# Editing a nanobody against a LuxR family regulator

The target is a two-component transcriptional regulator of the LuxR family, from Betaproteobacteria.

Target sequence: MEATVLIADDHPLFREAMRLVVSSALGEGSEIVECESLDAALDAVRRNPAIELAMIDINMPGMDGLAGLARLRQQAPTLPVIVVSADERHSTVEAAMSVGASGFIPKSFSRDSMTEAVNAVLGGDIYLPPSLADRDTGVPGSSPEQLQDLASRLALLTKQERCVLDYIVGGKSNKVVAIELNIAESTVKAHVSAILRKLKVSSRTQAVIKVGALLRM

Starting nanobody, numbered sequentially along the chain: QVQLQESGGGLVQAGGSLRLTCALSERSLIIITVGWFRQPPGKEREFVASLNTRSGRTHYTDSVKGRFTISRDNAENTLYLQMNSLKTEDTAVYYCAAGPVPYSTRPEYYWYWGQGTQVTVSS

Structure prediction before any mutation:
Amino acid sequence: MEATVLIADDHPLFREAMRLVVSSALGEGSEIVECESLDAALDAVRRNPAIELAMIDINMPGMDGLAGLARLRQQAPTLPVIVVSADERHSTVEAAMSVGASGFIPKSFSRDSMTEAVNAVLGGDIYLPPSLADRDTGVPGSSPEQLQDLASRLALLTKQERCVLDYIVGGKSNKVVAIELNIAESTVKAHVSAILRKLKVSSRTQAVIKVGALLRM
Amino acid sequence: QVQLQESGGGLVQAGGSLRLTCALSERSLIIITVGWFRQPPGKEREFVASLNTRSGRTHYTDSVKGRFTISRDNAENTLYLQMNSLKTEDTAVYYCAAGPVPYSTRPEYYWYWGQGTQVTVSS
Repeated sequence: MEATVLIADDHPLFREAMRLVVSSALGEGSEIVECESLDAALDAVRRNPAIELAMIDINMPGMDGLAGLARLRQQAPTLPVIVVSADERHSTVEAAMSVGASGFIPKSFSRDSMTEAVNAVLGGDIYLPPSLADRDTGVPGSSPEQLQDLASRLALLTKQERCVLDYIVGGKSNKVVAIELNIAESTVKAHVSAILRKLKVSSRTQAVIKVGALLRM
Repeated sequence: QVQLQESGGGLVQAGGSLRLTCALSERSLIIITVGWFRQPPGKEREFVASLNTRSGRTHYTDSVKGRFTISRDNAENTLYLQMNSLKTEDTAVYYCAAGPVPYSTRPEYYWYWGQGTQVTVSS
């Protein structure tokens, strides 16, 4: 798969490590845009609408912690963002996700784990560290109370999110959904991420399973 | 994406019958509830009947129980509302609706809606 990825970190050796992760996930032909500050990252996203993923260090110049992430999300709301951080505290992870990050990668992760995260997010899933992912995944067999909560969350979906979820349950790829709805594939990915957040799941597979439990009532 | 189209409305005398039809453009794994709502003149849209397409369970608002029957033809992907013993108060625009929640009388739980078909019951 050929894609354009933004890597924003002010540490050259870590950017090189991330370049290897991107190459492993997407192949040697992938285009990589590197930045060392928030202002450079914002400029790159503005100049290059082909960027399909941003991997952002929250500790680089101009980020001001999560305030910089919020600025990037406002400027490019359809661009999936993976936060990369040495700060692995659950509160930091939760805060990043609440700002709208599509994933969180501790800098301590192996290359294989980071590659998995990149592939998941590019597919429209949300990636969480395993410790937080366990807390966010529900038990597959659901109580009546959990199913009522899911039904209420389904009512929160926008019209476009409802259409996208219907296609996802039908097994359609993001590309097919984009064609069927006559919208950009990046917009489909943004809808998928929003659906997963609203349903409190981290993957489209989990969404299909949880919705399937509701359908069996 | 699922599209709904109603037909079968019209003018009928009180005591008469009509059968409404709703064609669904494609099948959906997530849409398990289909139903009918109506909007009487000058009033809010109100629930009439629903059918759970997996369990076969039906629900009716009290004012239509015994007179209206909701049914589905799985082969044709078509929903019906048989309306018998019609009263002038049944006059409304009737809407077909479909959604993922097993049972609800609340319009916000239905995702897809038809354009509506007018039913007018004269005395």

All structures and changes in binding described here are predictions, not measurements.

## Candidate 1: Y112P

The starting nanobody is the reference until a candidate outranks it. Its Tyr112, in CDR3, hydrogen-bonds to target Asp166. With proline there, predicted affinity is far lower. No reliable binding pose emerges, so the reason must be inferred: proline cannot donate that hydrogen bond and may also distort the loop.

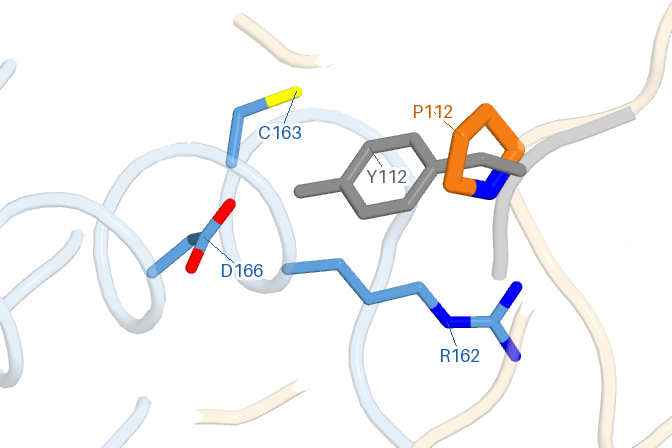
Y112P overlaid on the reference pose, with the old side chain gray, the new one orange, and target Arg162, Cys163 and Asp166 blue. Dashes in these pictures mark polar contacts in a single prediction; a bond that most other predictions lack is treated as absent in the text.

## Candidate 2: P100R

Arginine replaces CDR3 Pro100, which grazes target Leu154, Leu214 and Leu215. The candidate ranks far lower and cannot be placed with confidence. A long, charged side chain probably fits poorly among these leucines, and the loop may need proline's rigidity.

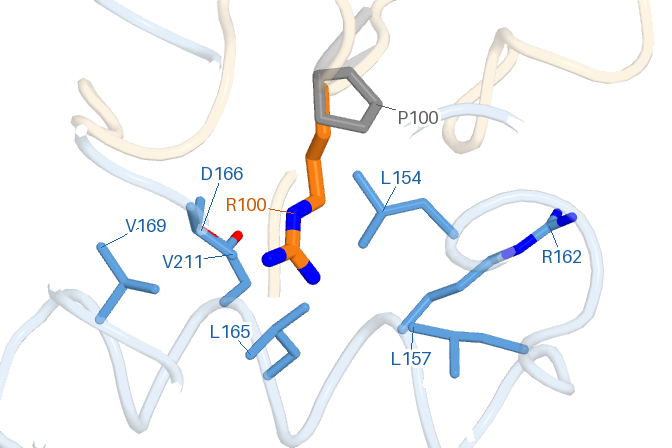
P100R overlaid on the reference pose, near target Leu154, Arg162 and Leu165.

## Candidate 3: Y109W

Tyr109 in CDR3 hydrogen-bonds to target Ser152 and rests against both it and Ala155. Tryptophan in its place scores far below the reference. The pose is uncertain, but the double ring may be too large for this spot.

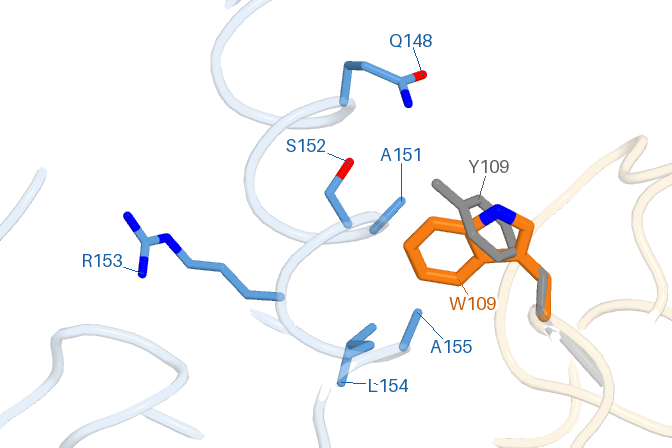
Y109W on the reference pose, beside target Ala151, Ser152 and Ala155.

## Candidate 4: R54V+Y109F

Valine replaces CDR2 Arg54, which lies against target Leu215, while phenylalanine removes the hydroxyl from binder Tyr109, the partner of target Ser152. The pair comes out behind in the prediction. Without a dependable pose, this comparison cannot assign the loss to either edit.

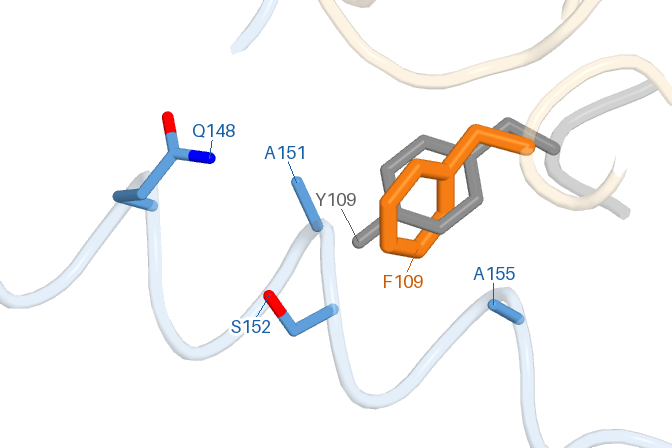
The Y109F edit, with target Gln148, Ala151, Ser152 and Ala155.

## Candidate 5: L29I+R54I

CDR1 Leu29 touches target Val169, and binder Arg54 touches target Leu215. When both become isoleucine, predicted affinity is much lower, and no trustworthy pose results. Branching next to the backbone might disturb either loop, but the two effects cannot be separated.

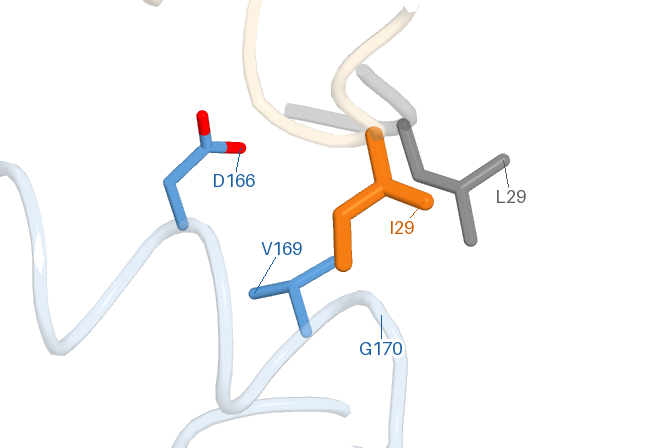
L29I overlaid on the reference pose, near target Asp166, Val169 and Gly170.

## Candidate 6: I30R

Ile30 in CDR1 nestles against target Leu165, Asp166 and Val169. Arginine here ranks far lower, with its placement unresolved. Although Asp166 offers an opposite charge, burying arginine beside leucine and valine probably costs more than a salt bridge could return.

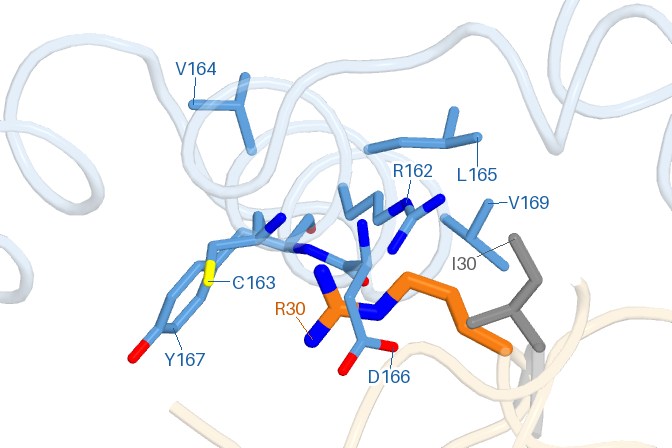
I30R on the reference pose, with target Leu165, Asp166 and Val169.

## Candidate 7: W111I

Isoleucine replaces CDR3 Trp111, which contacts target Leu154, Leu157, Arg162 and Leu165. This candidate falls far behind in the prediction and has no convincing pose. Isoleucine is hydrophobic too, but presumably cannot span the surface that the broad indole ring covers.

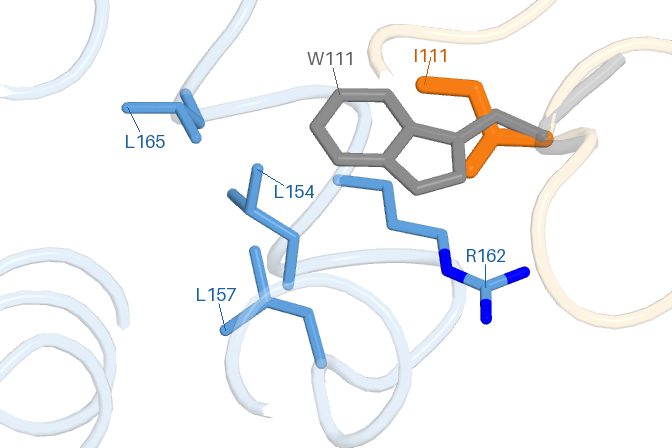
W111I on the reference pose, among target Leu154, Leu157, Arg162 and Leu165.

## Candidate 8: Y112F

Binder Tyr112, hydrogen-bonded to target Asp166, now keeps its ring and loses only its hydroxyl. The result scores far below the reference, without a reliable pose. Neither phenylalanine nor proline supplies the hydroxyl, suggesting that its bond to Asp166 matters in the starting design.

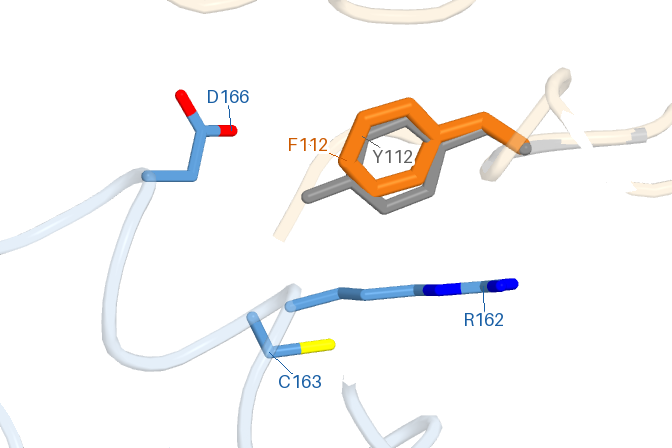
Y112F overlaid on the reference pose, beside target Arg162, Cys163 and Asp166.

## Candidate 9: R54S

Binder Arg54, resting on target Leu215, is shortened to serine. Predicted affinity is about unchanged, and the edit is not kept. Ser54 only brushes Leu215, but hydrogen bonds appear elsewhere: from the binder's Leu29 backbone to target Asp166, from binder Trp111 to the target's Leu154 backbone, and between the Trp111 backbone and target Arg162. Either the arginine contributes little or these bonds offset its loss.

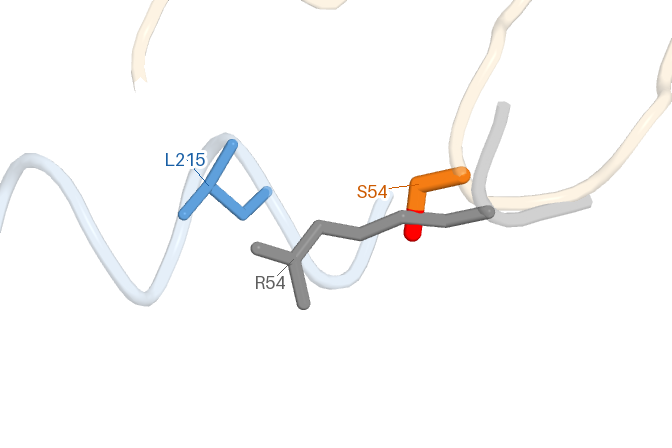
R54S beside target Leu215.

## Candidate 10: I30V+Y109G

Valine trims binder Ile30, which meets target Leu165, Asp166 and Val169, and glycine removes the binder's Tyr109 side chain from target Ser152 and Ala155. Together they rank far lower, leaving the pose in doubt. Loss of the ring is a plausible cause, though neither edit is tested alone.

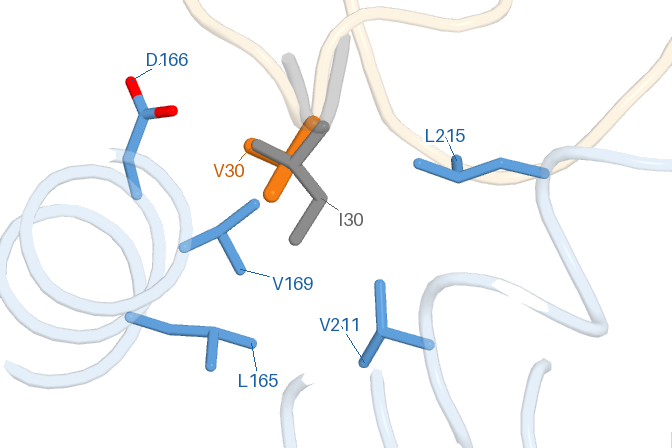
I30V on the reference pose, near target Leu165, Asp166, Val169 and Leu215.

## Candidate 11: I32M

Ile32 in CDR1 leans on target Leu215. Changing it to methionine puts the candidate far behind in the prediction. Its contacts cannot be established, but the longer, more flexible chain may crowd the interface.

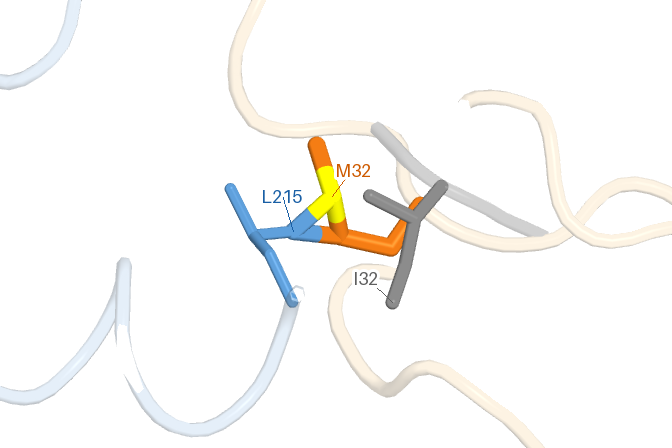
I32M next to target Leu215.

## Candidate 12: I30L+I32L

Two binder isoleucines become leucine: Ile30, against target Leu165, Asp166 and Val169, and Ile32, against target Leu215. The candidate scores below the reference and lacks a dependable pose. Because leucine and isoleucine are isomers, shape seems to matter at one or both positions.

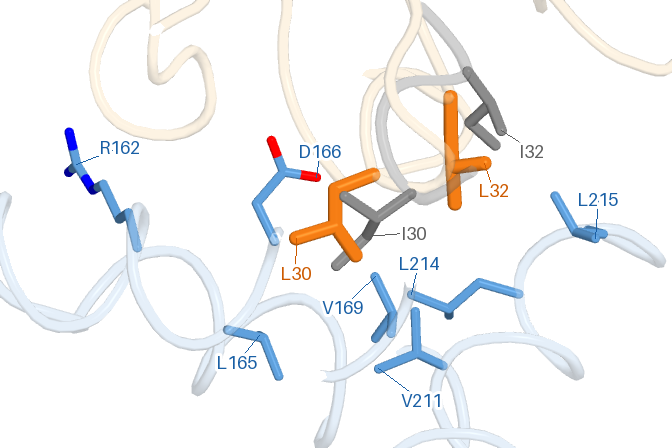
I30L+I32L with target Leu165, Asp166, Val169 and Leu215.

## Candidate 13: I32V

Binder Ile32, in contact with target Leu215, is shortened by one carbon to valine. Predicted affinity is far higher, and this candidate becomes the reference. Val32 still lies against Leu215, so that contact alone does not explain the gain. A compact, branched side chain may let CDR1 settle better, which would also fit the results with methionine and leucine.

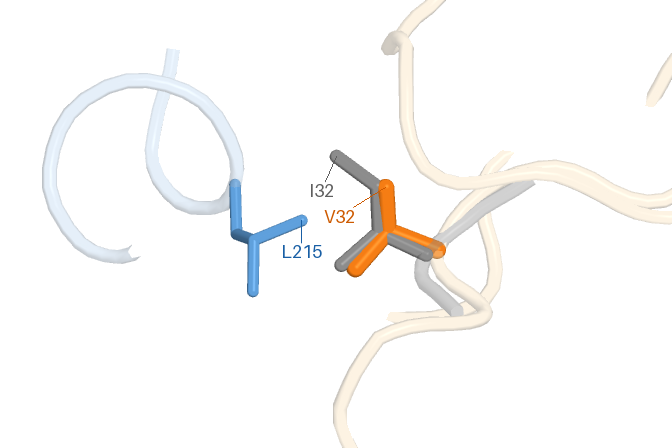
I32V next to target Leu215.

## Candidate 14: I30S

In the reference carrying Val32, binder Ile30 touches target Leu165, Asp166 and Leu215. Serine in its place ranks far lower and yields no credible pose. As with arginine, a polar side chain appears ill suited to this largely hydrophobic patch.

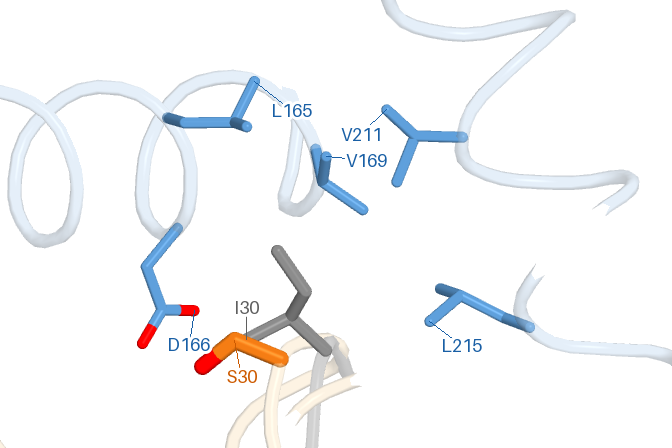
I30S overlaid on the reference pose, near target Leu165, Asp166 and Leu215.

## Candidate 15: Y109F

Binder Tyr109 now hydrogen-bonds to target Gln148 and Ser152 and covers Ala151, Ser152 and Ala155. With phenylalanine, the candidate comes out about level in the prediction, so tyrosine stays. Phe109 loses both hydrogen bonds but keeps the packing. In this background, the fit of the ring seems to count for more than the hydroxyl.

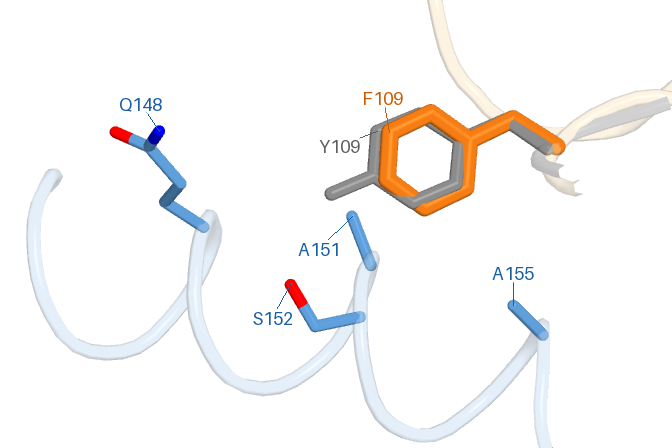
Y109F with target Gln148, Ala151, Ser152 and Ala155.

## Candidate 16: L29N+Y103S

Asparagine replaces binder Leu29, now only in light contact with target Val169, Gly170 and Leu215. Serine replaces CDR3 Tyr103, which skims target Met217. The pair scores above the reference, and both edits are carried forward.

Asn29 sits against Val169 and Gly170 and forms hydrogen bonds with target Asp166, involving the backbone and side chain of each. Ser103 makes no lasting target contact, while binder Pro102 gains packing against Leu215. The new bonds may anchor CDR1, and the smaller serine may let CDR3 shift, but neither edit can be credited alone.

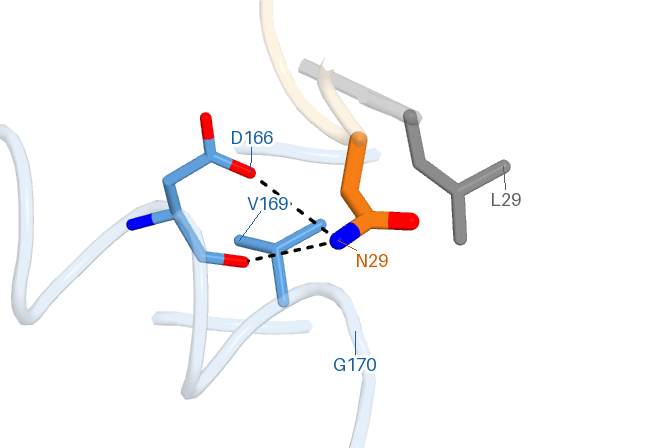
L29N with target Asp166, Val169 and Gly170.

## L29N+I32V+Y103S and what the target wants

The best design overall is: QVQLQESGGGLVQAGGSLRLTCALSERSNIIVTVGWFRQPPGKEREFVASLNTRSGRTHYTDSVKGRFTISRDNAENTLYLQMNSLKTEDTAVYYCAAGPVPSSTRPEYYWYWGQGTQVTVSS

Its predicted affinity is far higher than that of the starting nanobody, and its interface is modelled with moderate confidence.

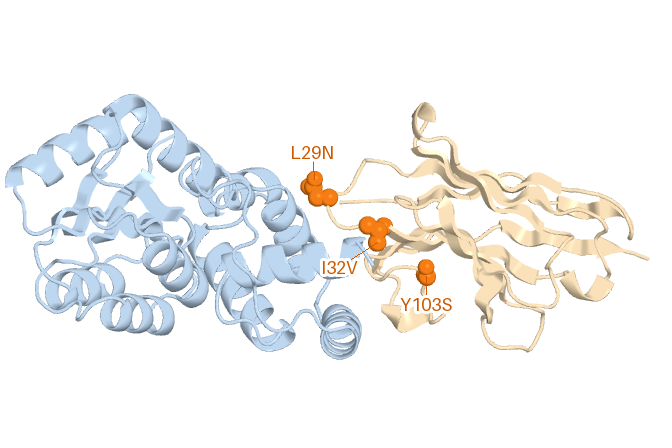
The final complex, with the target pale blue, the binder pale orange, and the side chains of L29N+I32V+Y103S as orange spheres.

The predictions favor closely fitted nonpolar side chains on this mostly helical site, with hydrogen-bond partners around target Asp166. In CDR1, that means isoleucine at position 30, against target Leu165, Val211 and Leu215, and the smaller valine at 32, also against Leu215. Binder Ser28 and Asn29 supply bonds to Asp166, although asparagine is tested only alongside Y103S.

In CDR3, they favor tryptophan at 111, against target Leu154, Leu157 and Arg162, and a single aromatic ring at 109, over target Ala151, Ser152 and Ala155. Binder Pro100, Val101 and Pro102 add nonpolar contacts. Binder Tyr112 is worth keeping because both replacements rank far lower, even though its bond to Asp166 is not among the final contacts. Position 54 in CDR2 tolerates serine in the starting design.

The predictions disfavor arginine at binder position 30 or 100, serine at 30, methionine at 32, tryptophan at 109 and isoleucine at 111. Hydrophobic character alone appears insufficient here, since each side chain also needs a size and shape that suit its place.